# Nanobody against a *Megamonas* helix-turn-helix transcriptional regulator

The target is a helix-turn-helix transcriptional regulator from *Megamonas*, possibly a single domain of it; the binder is a nanobody. Structures and outcomes here were all computed, and no experiment has confirmed them.

Target sequence: KNPLHLGMGSMSKQYRLSKACTLLRKTSLSITDISYTVGFQHAPYFTKLFTQYIGETPSEYRKEYMRFGEDSFS

Starting nanobody: QVQLVESGGALVQPGGSLRLSCAASGFTVSYYTMRWYRQAPGKEREWVAGMYPYGGRTSYEDSVKGRFTISRDDARNTVYLQMNSLKPEDTAVYYCNVIYERFYWGQGTQVTVSS

Folding the sequences together gives this model.
Amino acid sequence: KNPLHLGMGSMSKQYRLSKACTLLRKTSLSITDISYTVGFQHAPYFTKLFTQYIGETPSEYRKEYMRFGEDSFS
Amino acid sequence: QVQLVESGGALVQPGGSLRLSCAASGFTVSYYTMRWYRQAPGKEREWVAGMYPYGGRTSYEDSVKGRFTISRDDARNTVYLQMNSLKPEDTAVYYCNVIYERFYWGQGTQVTVSS
Repeated sequence: KNPLHLGMGSMSKQYRLSKACTLLRKTSLSITDISYTVGFQHAPYFTKLFTQYIGETPSEYRKEYMRFGEDSFS
Repeated sequence: QVQLVESGGALVQPGGSLRLSCAASGFTVSYYTMRWYRQAPGKEREWVAGMYPYGGRTSYEDSVKGRFTISRDDARNTVYLQMNSLKPEDTAVYYCNVIYERFYWGQGTQVTVSS
């Protein structure tokens, strides 16, 4: 409730960024297309926010996942 | 099931050091980017440090560079955060994290830096 009063809440940010992570792993969509798909209006802002909050660029995330593609999570 | 359990949080004096641990189960820590976040009272949770898969390349938020070190013990499936030269502004609950289809979090461990 309070995060919504201070701007985009952490739950909304986490939801959209986790969906972006899924698209980065599961598709070959461009970073720009992914940004719009998950609800950002400006791809550079998406990249900045993703990098700040996730700690790596969308391209780095995709690259690291592809090196490990057969590992099962859970 | 995925579980992350943080430990090692304590009350320390400014300038002190502390090592946090994150025991992981349900996945192999060396296969995913492992991250530490922190959340101070009244603030949003923020990324602090990350460690990339396999090769273990590390990255840090600017305010902790040179003071904090993330590391990993693959045999124990455990991630660490060594925190040196602690400052009052480092006071927060520290969370271990992995991201796959969603963000996974531990329960957090409280770090308090106060004289």

Binder residues are numbered sequentially along the chain shown, not by an antibody scheme.

## The starting design and how it sits

In the model, the nanobody lay across a mostly helical face of the target, using all three CDRs and some framework. CDR3 supplied F103, which sat among the target's Q14, L17, S18, Y53 and I54, with I99 close by against C21 and I54. In CDR1, R35 formed a salt bridge with the target's E56 and hydrogen-bonded to the backbone of I54. CDR2 placed Y52, P53 and Y54 near E56, E64 and F68. Several binder residues, F27, Y32 and Y104 among them, gathered around F73 near the target's C-terminal end. At the framework edge, E44 paired with K13, while W105 met Q14.

Each variant below was built on the template, meaning the best design so far, and compared with it.

## R35M with Y52W

This variant changed two binder residues. R35, in CDR1, held E56 through a salt bridge and I54 through a backbone hydrogen bond and side-chain contact. Y52, in CDR2, lay against E56 and E64 and hydrogen-bonded to E60. The pair scored far below the template, which stayed as it was. The model gave no reliable placement for either new side chain. Methionine cannot replace arginine's charge beside E56, a likely part of the problem, but the two changes were not separated.

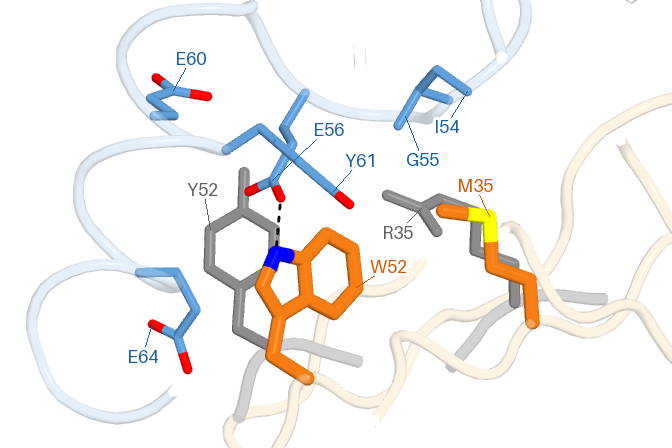
R35M and Y52W near target residues I54, G55, E56, E60, Y61 and E64, with the old side chains in gray, the new ones in orange and the target's residues in blue. Only one of the repeated predictions is pictured each time, with dashes for its possible hydrogen bonds; the text counts only contacts that most of the models share.

## Y104H

Y104 sits in CDR3, where its ring rested on the target's F73. Changing it to histidine scored far below the template, so Y104 was kept. The complex no longer settled into a dependable arrangement, leaving no contacts to compare. Histidine is smaller and more polar than tyrosine, which may suit the greasy ring of F73 less well.

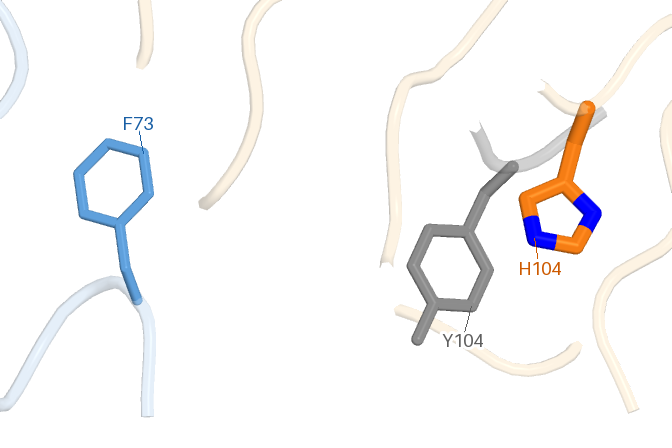
Y104H beside F73 of the target.

## Y54H

Here the same substitution was made in CDR2, where Y54 lay against the target's F68. This variant scored above the template and replaced it, carrying H54 forward. H54 still rested on F68, so its own contact does not explain the gain. Elsewhere, Y32 gained hydrogen bonds to the backbones of D71 and S72, and the backbone of T33 gained one to Y65, while G26 lost its bond with S74. Those shifts may have helped, though the link to position 54 is unclear.

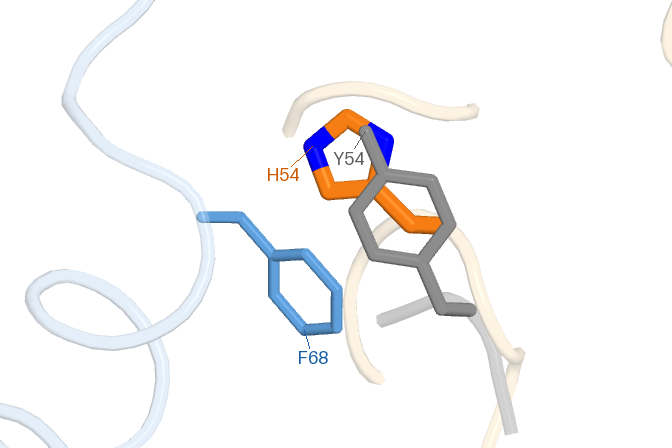
Y54H beside F68 of the target.

## F103I

F103, in CDR3, was surrounded by Q14, L17, S18, Y53 and I54 of the target. Isoleucine is also greasy, but smaller and without a ring. The variant scored far below the template, and F103 stayed. No trustworthy pose came out of the model. The likely reason is that isoleucine lacks the aromatic bulk to fill this site.

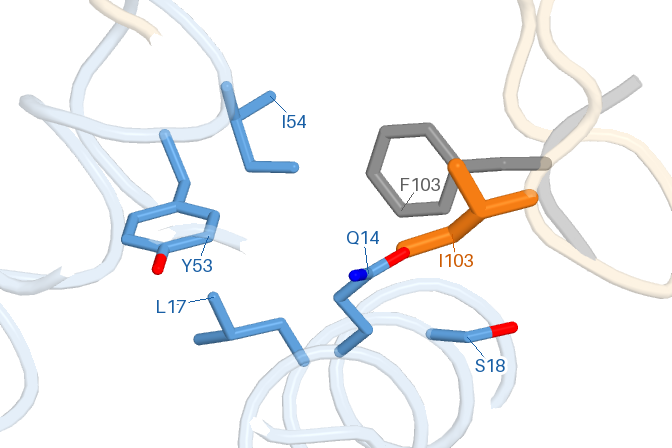
F103I among target residues Q14, L17, S18, Y53 and I54.

## R35F

This variant changed R35 alone, exchanging a charged side chain for an aromatic one. In the template, R35 still bridged to E56, bonded to the backbone of I54 and lay along I54's side chain. The result was far below the template, and R35 remained. F35 kept the contact with I54 but had neither the salt bridge nor the hydrogen bond. An uncharged ring probably leaves the acidic E56 without a partner.

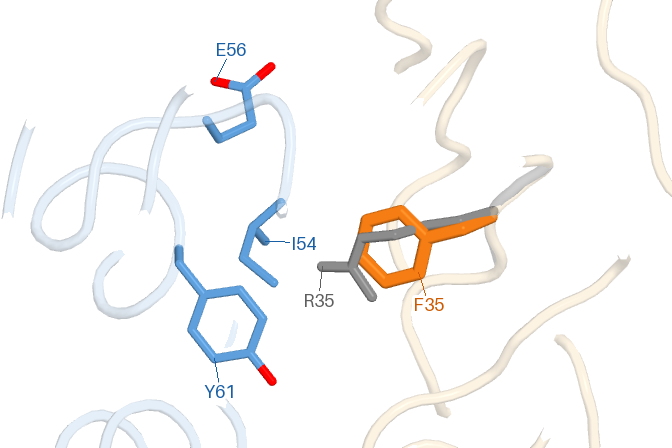
R35F near I54, E56 and Y61 of the target.

## Y32W with Y52H

Y32, in CDR1, touched F73 and hydrogen-bonded to the backbones of D71, S72 and F73. Y52, in CDR2, lay against E56 and E64, with a hydrogen bond to E56. Changed together, they scored above the template, and both W32 and H52 were carried forward. W32 gave up the hydrogen bonds but spread over R25, Y65 and F73, while H52 kept the contacts Y52 had made. T33 gained a side-chain hydrogen bond to Y65; Y31 lost its contact with D71, and Y100 its bond to E70. Tryptophan's larger aromatic surface may account for part of the gain, but the variant does not show how much each change contributed.

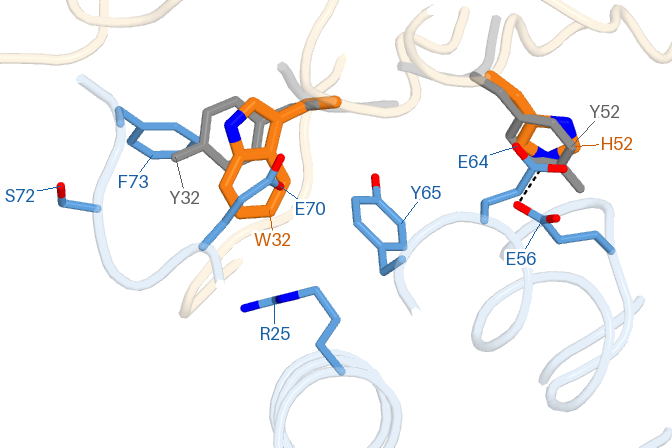
Y32W and Y52H near target residues R25, E56, E64, Y65, E70, S72 and F73.

## Y31H with R35L

Y31, at the edge of CDR1, only grazed Y65 and S74. R35 continued to hold E56 and the backbone of I54. The double variant scored far below the template, and neither change was kept. H31 brushed Y65 and E70, and L35 made only slight contact with I54. The binder's R57, in CDR2, formed a salt bridge with E56, which evidently did not rescue the score. Leucine's lack of charge at position 35 is a plausible cause, though Y31H may have contributed.

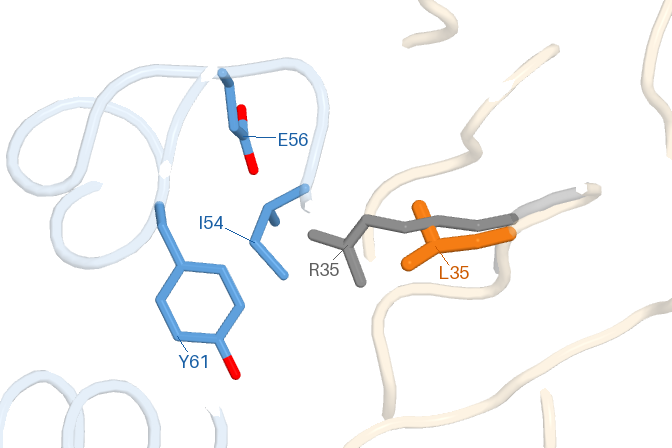
R35L near I54, E56 and Y61 of the target.

## E101Q

E101 lies in CDR3, and its backbone hydrogen-bonded to S18 of the target. Glutamine is close to glutamate in size but carries no charge. This variant scored below the template, so E101 was retained. The backbone bond was gone, and Q101 lightly touched S18, T22 and R25. Losing a negative charge close to the basic R25 may have cost something.

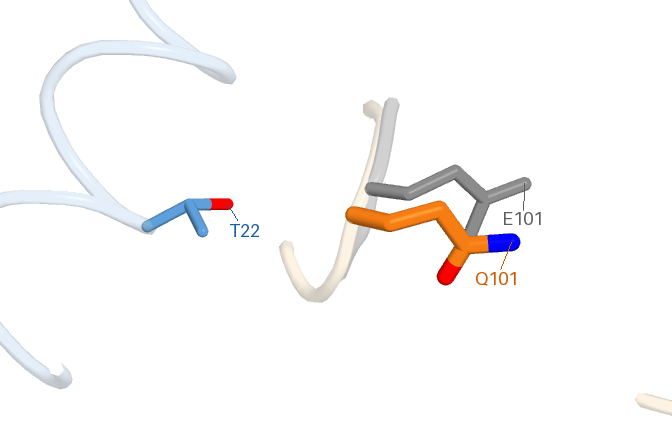
E101Q near T22 of the target.

## Y31T with P53L

Y31 still made only light contact with Y65 and S74. P53, in CDR2, sat against E64 and Y65. The two changes together scored above the template, and T31 and L53 both entered the new one. T31 made similarly faint contacts, with Y65, S72 and F73. L53 stayed on E64 and Y65 and added a backbone hydrogen bond to E64. T33, H52 and H54 also gained hydrogen bonds to E64, the last to its backbone. The new bonding around E64 is the likeliest source of the gain, but the pair was not tested apart.

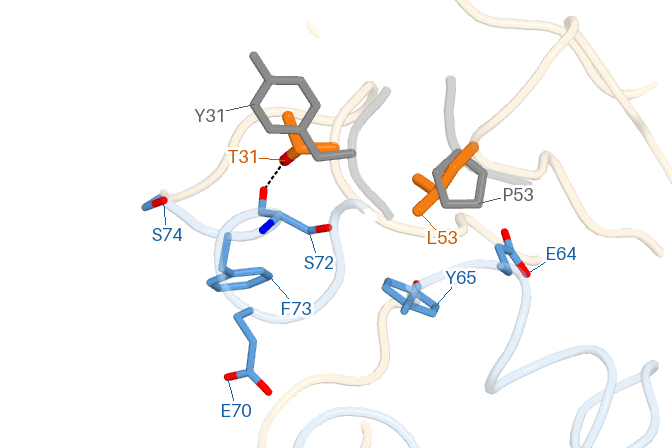
Y31T and P53L near target residues E64, Y65, E70, S72, F73 and S74.

## W32L with H52K

By now W32 covered R25, Y65 and F73, and H52 rested on E64 with a hydrogen bond to it. Replacing both scored below the template, which was left unchanged. L32 reached only S72 and F73. K52 formed a salt bridge with E56, and I99 and Y100 gained contacts with I54 and R25, yet T33 lost its hydrogen bonds to E64 and Y65. Leucine's smaller, non-aromatic side chain may explain the loss of cover, with the new salt bridge not making up for it.

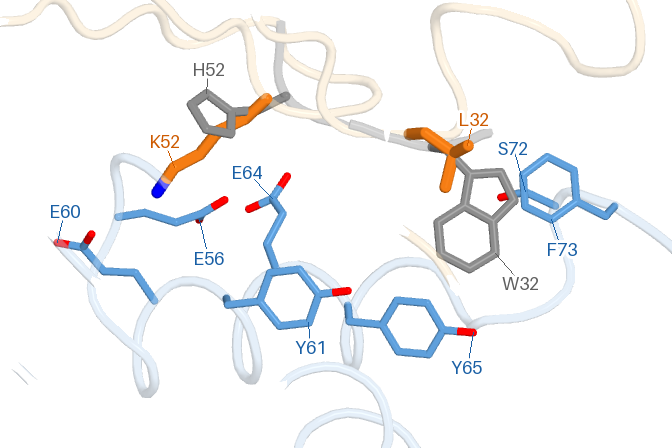
W32L and H52K near target residues E56, E60, Y61, E64, Y65, S72 and F73.

## L53H

L53 lay on E64 and Y65 and hydrogen-bonded to E64 through its backbone. With histidine there, the design scored below the template, and L53 stayed. H53 kept Y65 but lost both contacts with E64. T33 also lost its bond to E64 and its backbone bond to Y65, while H52 bonded to E56 instead of E64. A polar ring seems a poorer fit here than a greasy aliphatic side chain.

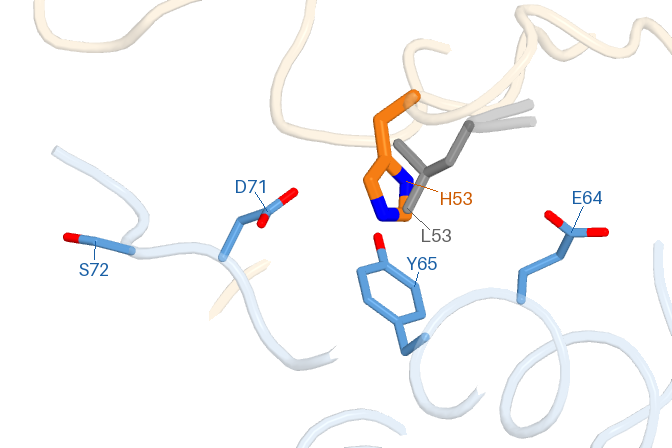
L53H near target residues E64, Y65, D71 and S72.

## F27Y

F27, in CDR1, rested on F73. Tyrosine keeps the ring and adds a hydroxyl group. Even so, the variant scored far below the template, and F27 was kept. Y27 still lay on F73, R35 and H52 gained contacts with I54 and E56, and H54 lost its bond to the E64 backbone. These contacts do not account for so large a drop; the added polarity beside F73 is one possible cause.

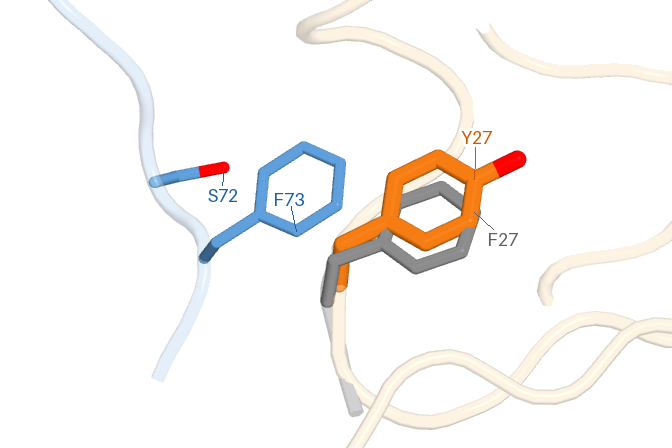
F27Y near S72 and F73 of the target.

## T31Y with W32Q

T31 made faint contacts with Y65, S72 and F73, while its neighbor W32 covered R25, Y65 and F73. The double change scored below the template, so T31 and W32 both remained. Y31 merely brushed E70. Q32 kept F73 and hydrogen-bonded to the backbone of S72, but no longer covered R25 or Y65, and T33 again lost its bonds to E64 and Y65. Glutamine's lack of an aromatic surface probably mattered, though T31Y cannot be ruled out as a contributor.

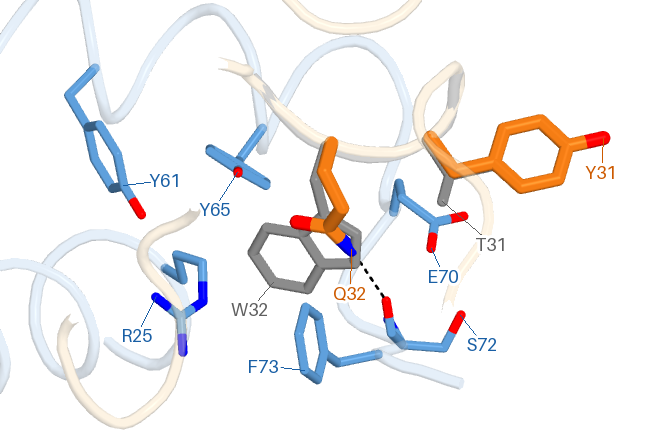
T31Y and W32Q near target residues R25, Y61, Y65, E70, S72 and F73.

## R57N

R57, toward the end of CDR2, only skimmed E64. Asparagine is shorter and uncharged. This variant scored level with the template, and R57 was left in place. N57 had no lasting contact with the target, and H54 lost its bond to the E64 backbone. So little rested on R57 that its loss plausibly cost nothing noticeable.

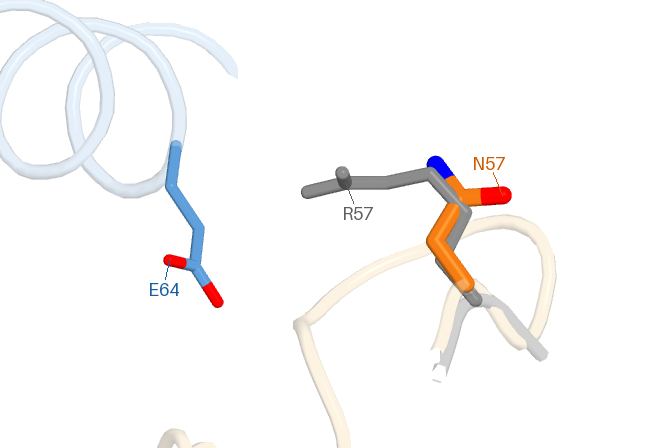
R57N near E64 of the target.

## L53I with E101D

L53 held E64 and Y65, and the backbone of E101 bonded to S18. Both changes were conservative: one greasy side chain for another, and one acid for another. The result was level with the template, and neither change was adopted. I53 reproduced every contact of L53. D101 lost the backbone bond and lightly touched S18 and T22, while Y100 gained contact with D71. Keeping the greasy character at 53 and the negative charge at 101 may be why the score held.

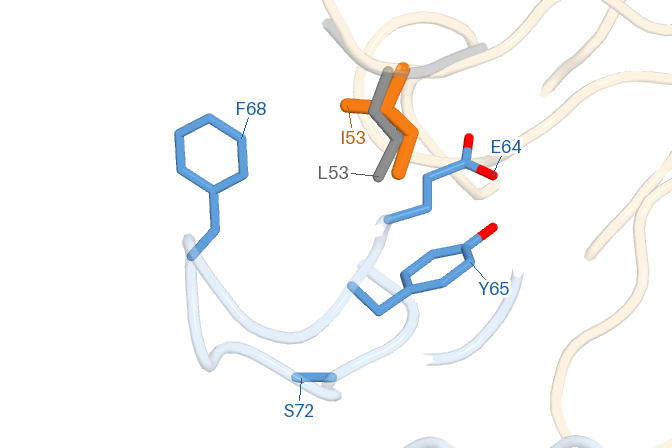
L53I near target residues E64, Y65, F68 and S72.

## F27E

Finally, F27, still resting on F73, was changed to glutamate. The variant scored far below the template, which kept F27. The model offered no dependable pose. A charged side chain is a poor match for the greasy ring of F73.

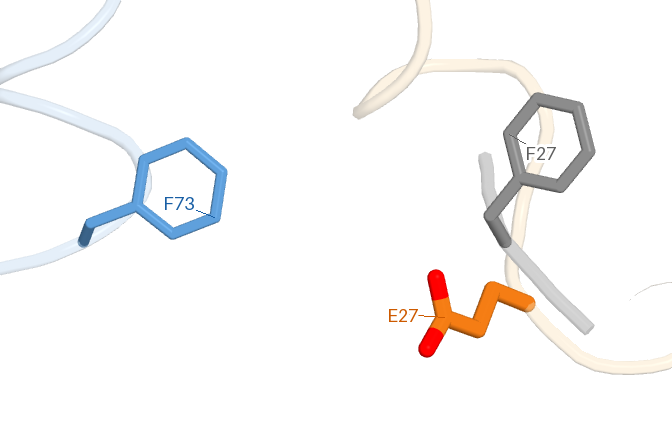
F27E beside F73 of the target.

## The best design

The best design was the template formed by Y31T with P53L, which also carried Y54H, Y32W and Y52H. It scored far above the starting design, and its interface was modelled with confidence.

Final nanobody: QVQLVESGGALVQPGGSLRLSCAASGFTVSTWTMRWYRQAPGKEREWVAGMHLHGGRTSYEDSVKGRFTISRDDARNTVYLQMNSLKPEDTAVYYCNVIYERFYWGQGTQVTVSS

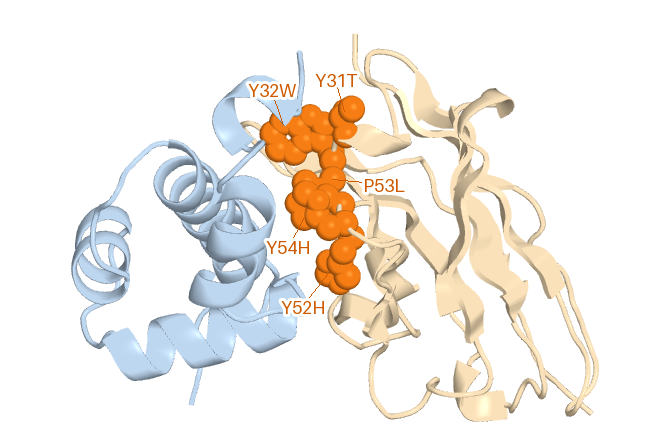
The whole final complex, with the target in pale blue, the binder in pale orange and the side chains that differ from the start as orange spheres.

## What this target wants from a binder

The predictions favor an aromatic anchor at F103, set among Q14, L17, S18, Y53 and I54; isoleucine was not enough. They also favor arginine at position 35, facing E56 and the backbone of I54. Every variant without it fell far behind, although only R35F tested the position alone.

Around F73, the predictions favor greasy and aromatic side chains. Position 27 wants phenylalanine, as even tyrosine scored far lower, and position 104 favors tyrosine over histidine. Tryptophan at 32 looks best for covering R25, Y65 and F73, but each change there came with another.

Near E64 and Y65, a greasy aliphatic residue suits position 53: leucine and isoleucine looked equivalent, and histidine was worse. Histidine is favored over tyrosine at 54, for reasons the contacts leave open. It also sits well at 52, where the evidence is only from paired changes. Position 101 appears to want a negative charge, while R57 seems free to vary.

What to avoid is a charge or added polarity against F73, an uncharged residue facing E56, and a smaller side chain in place of F103. A new salt bridge is no guarantee either: those formed by K52 and R57 with E56 both appeared in variants that scored lower.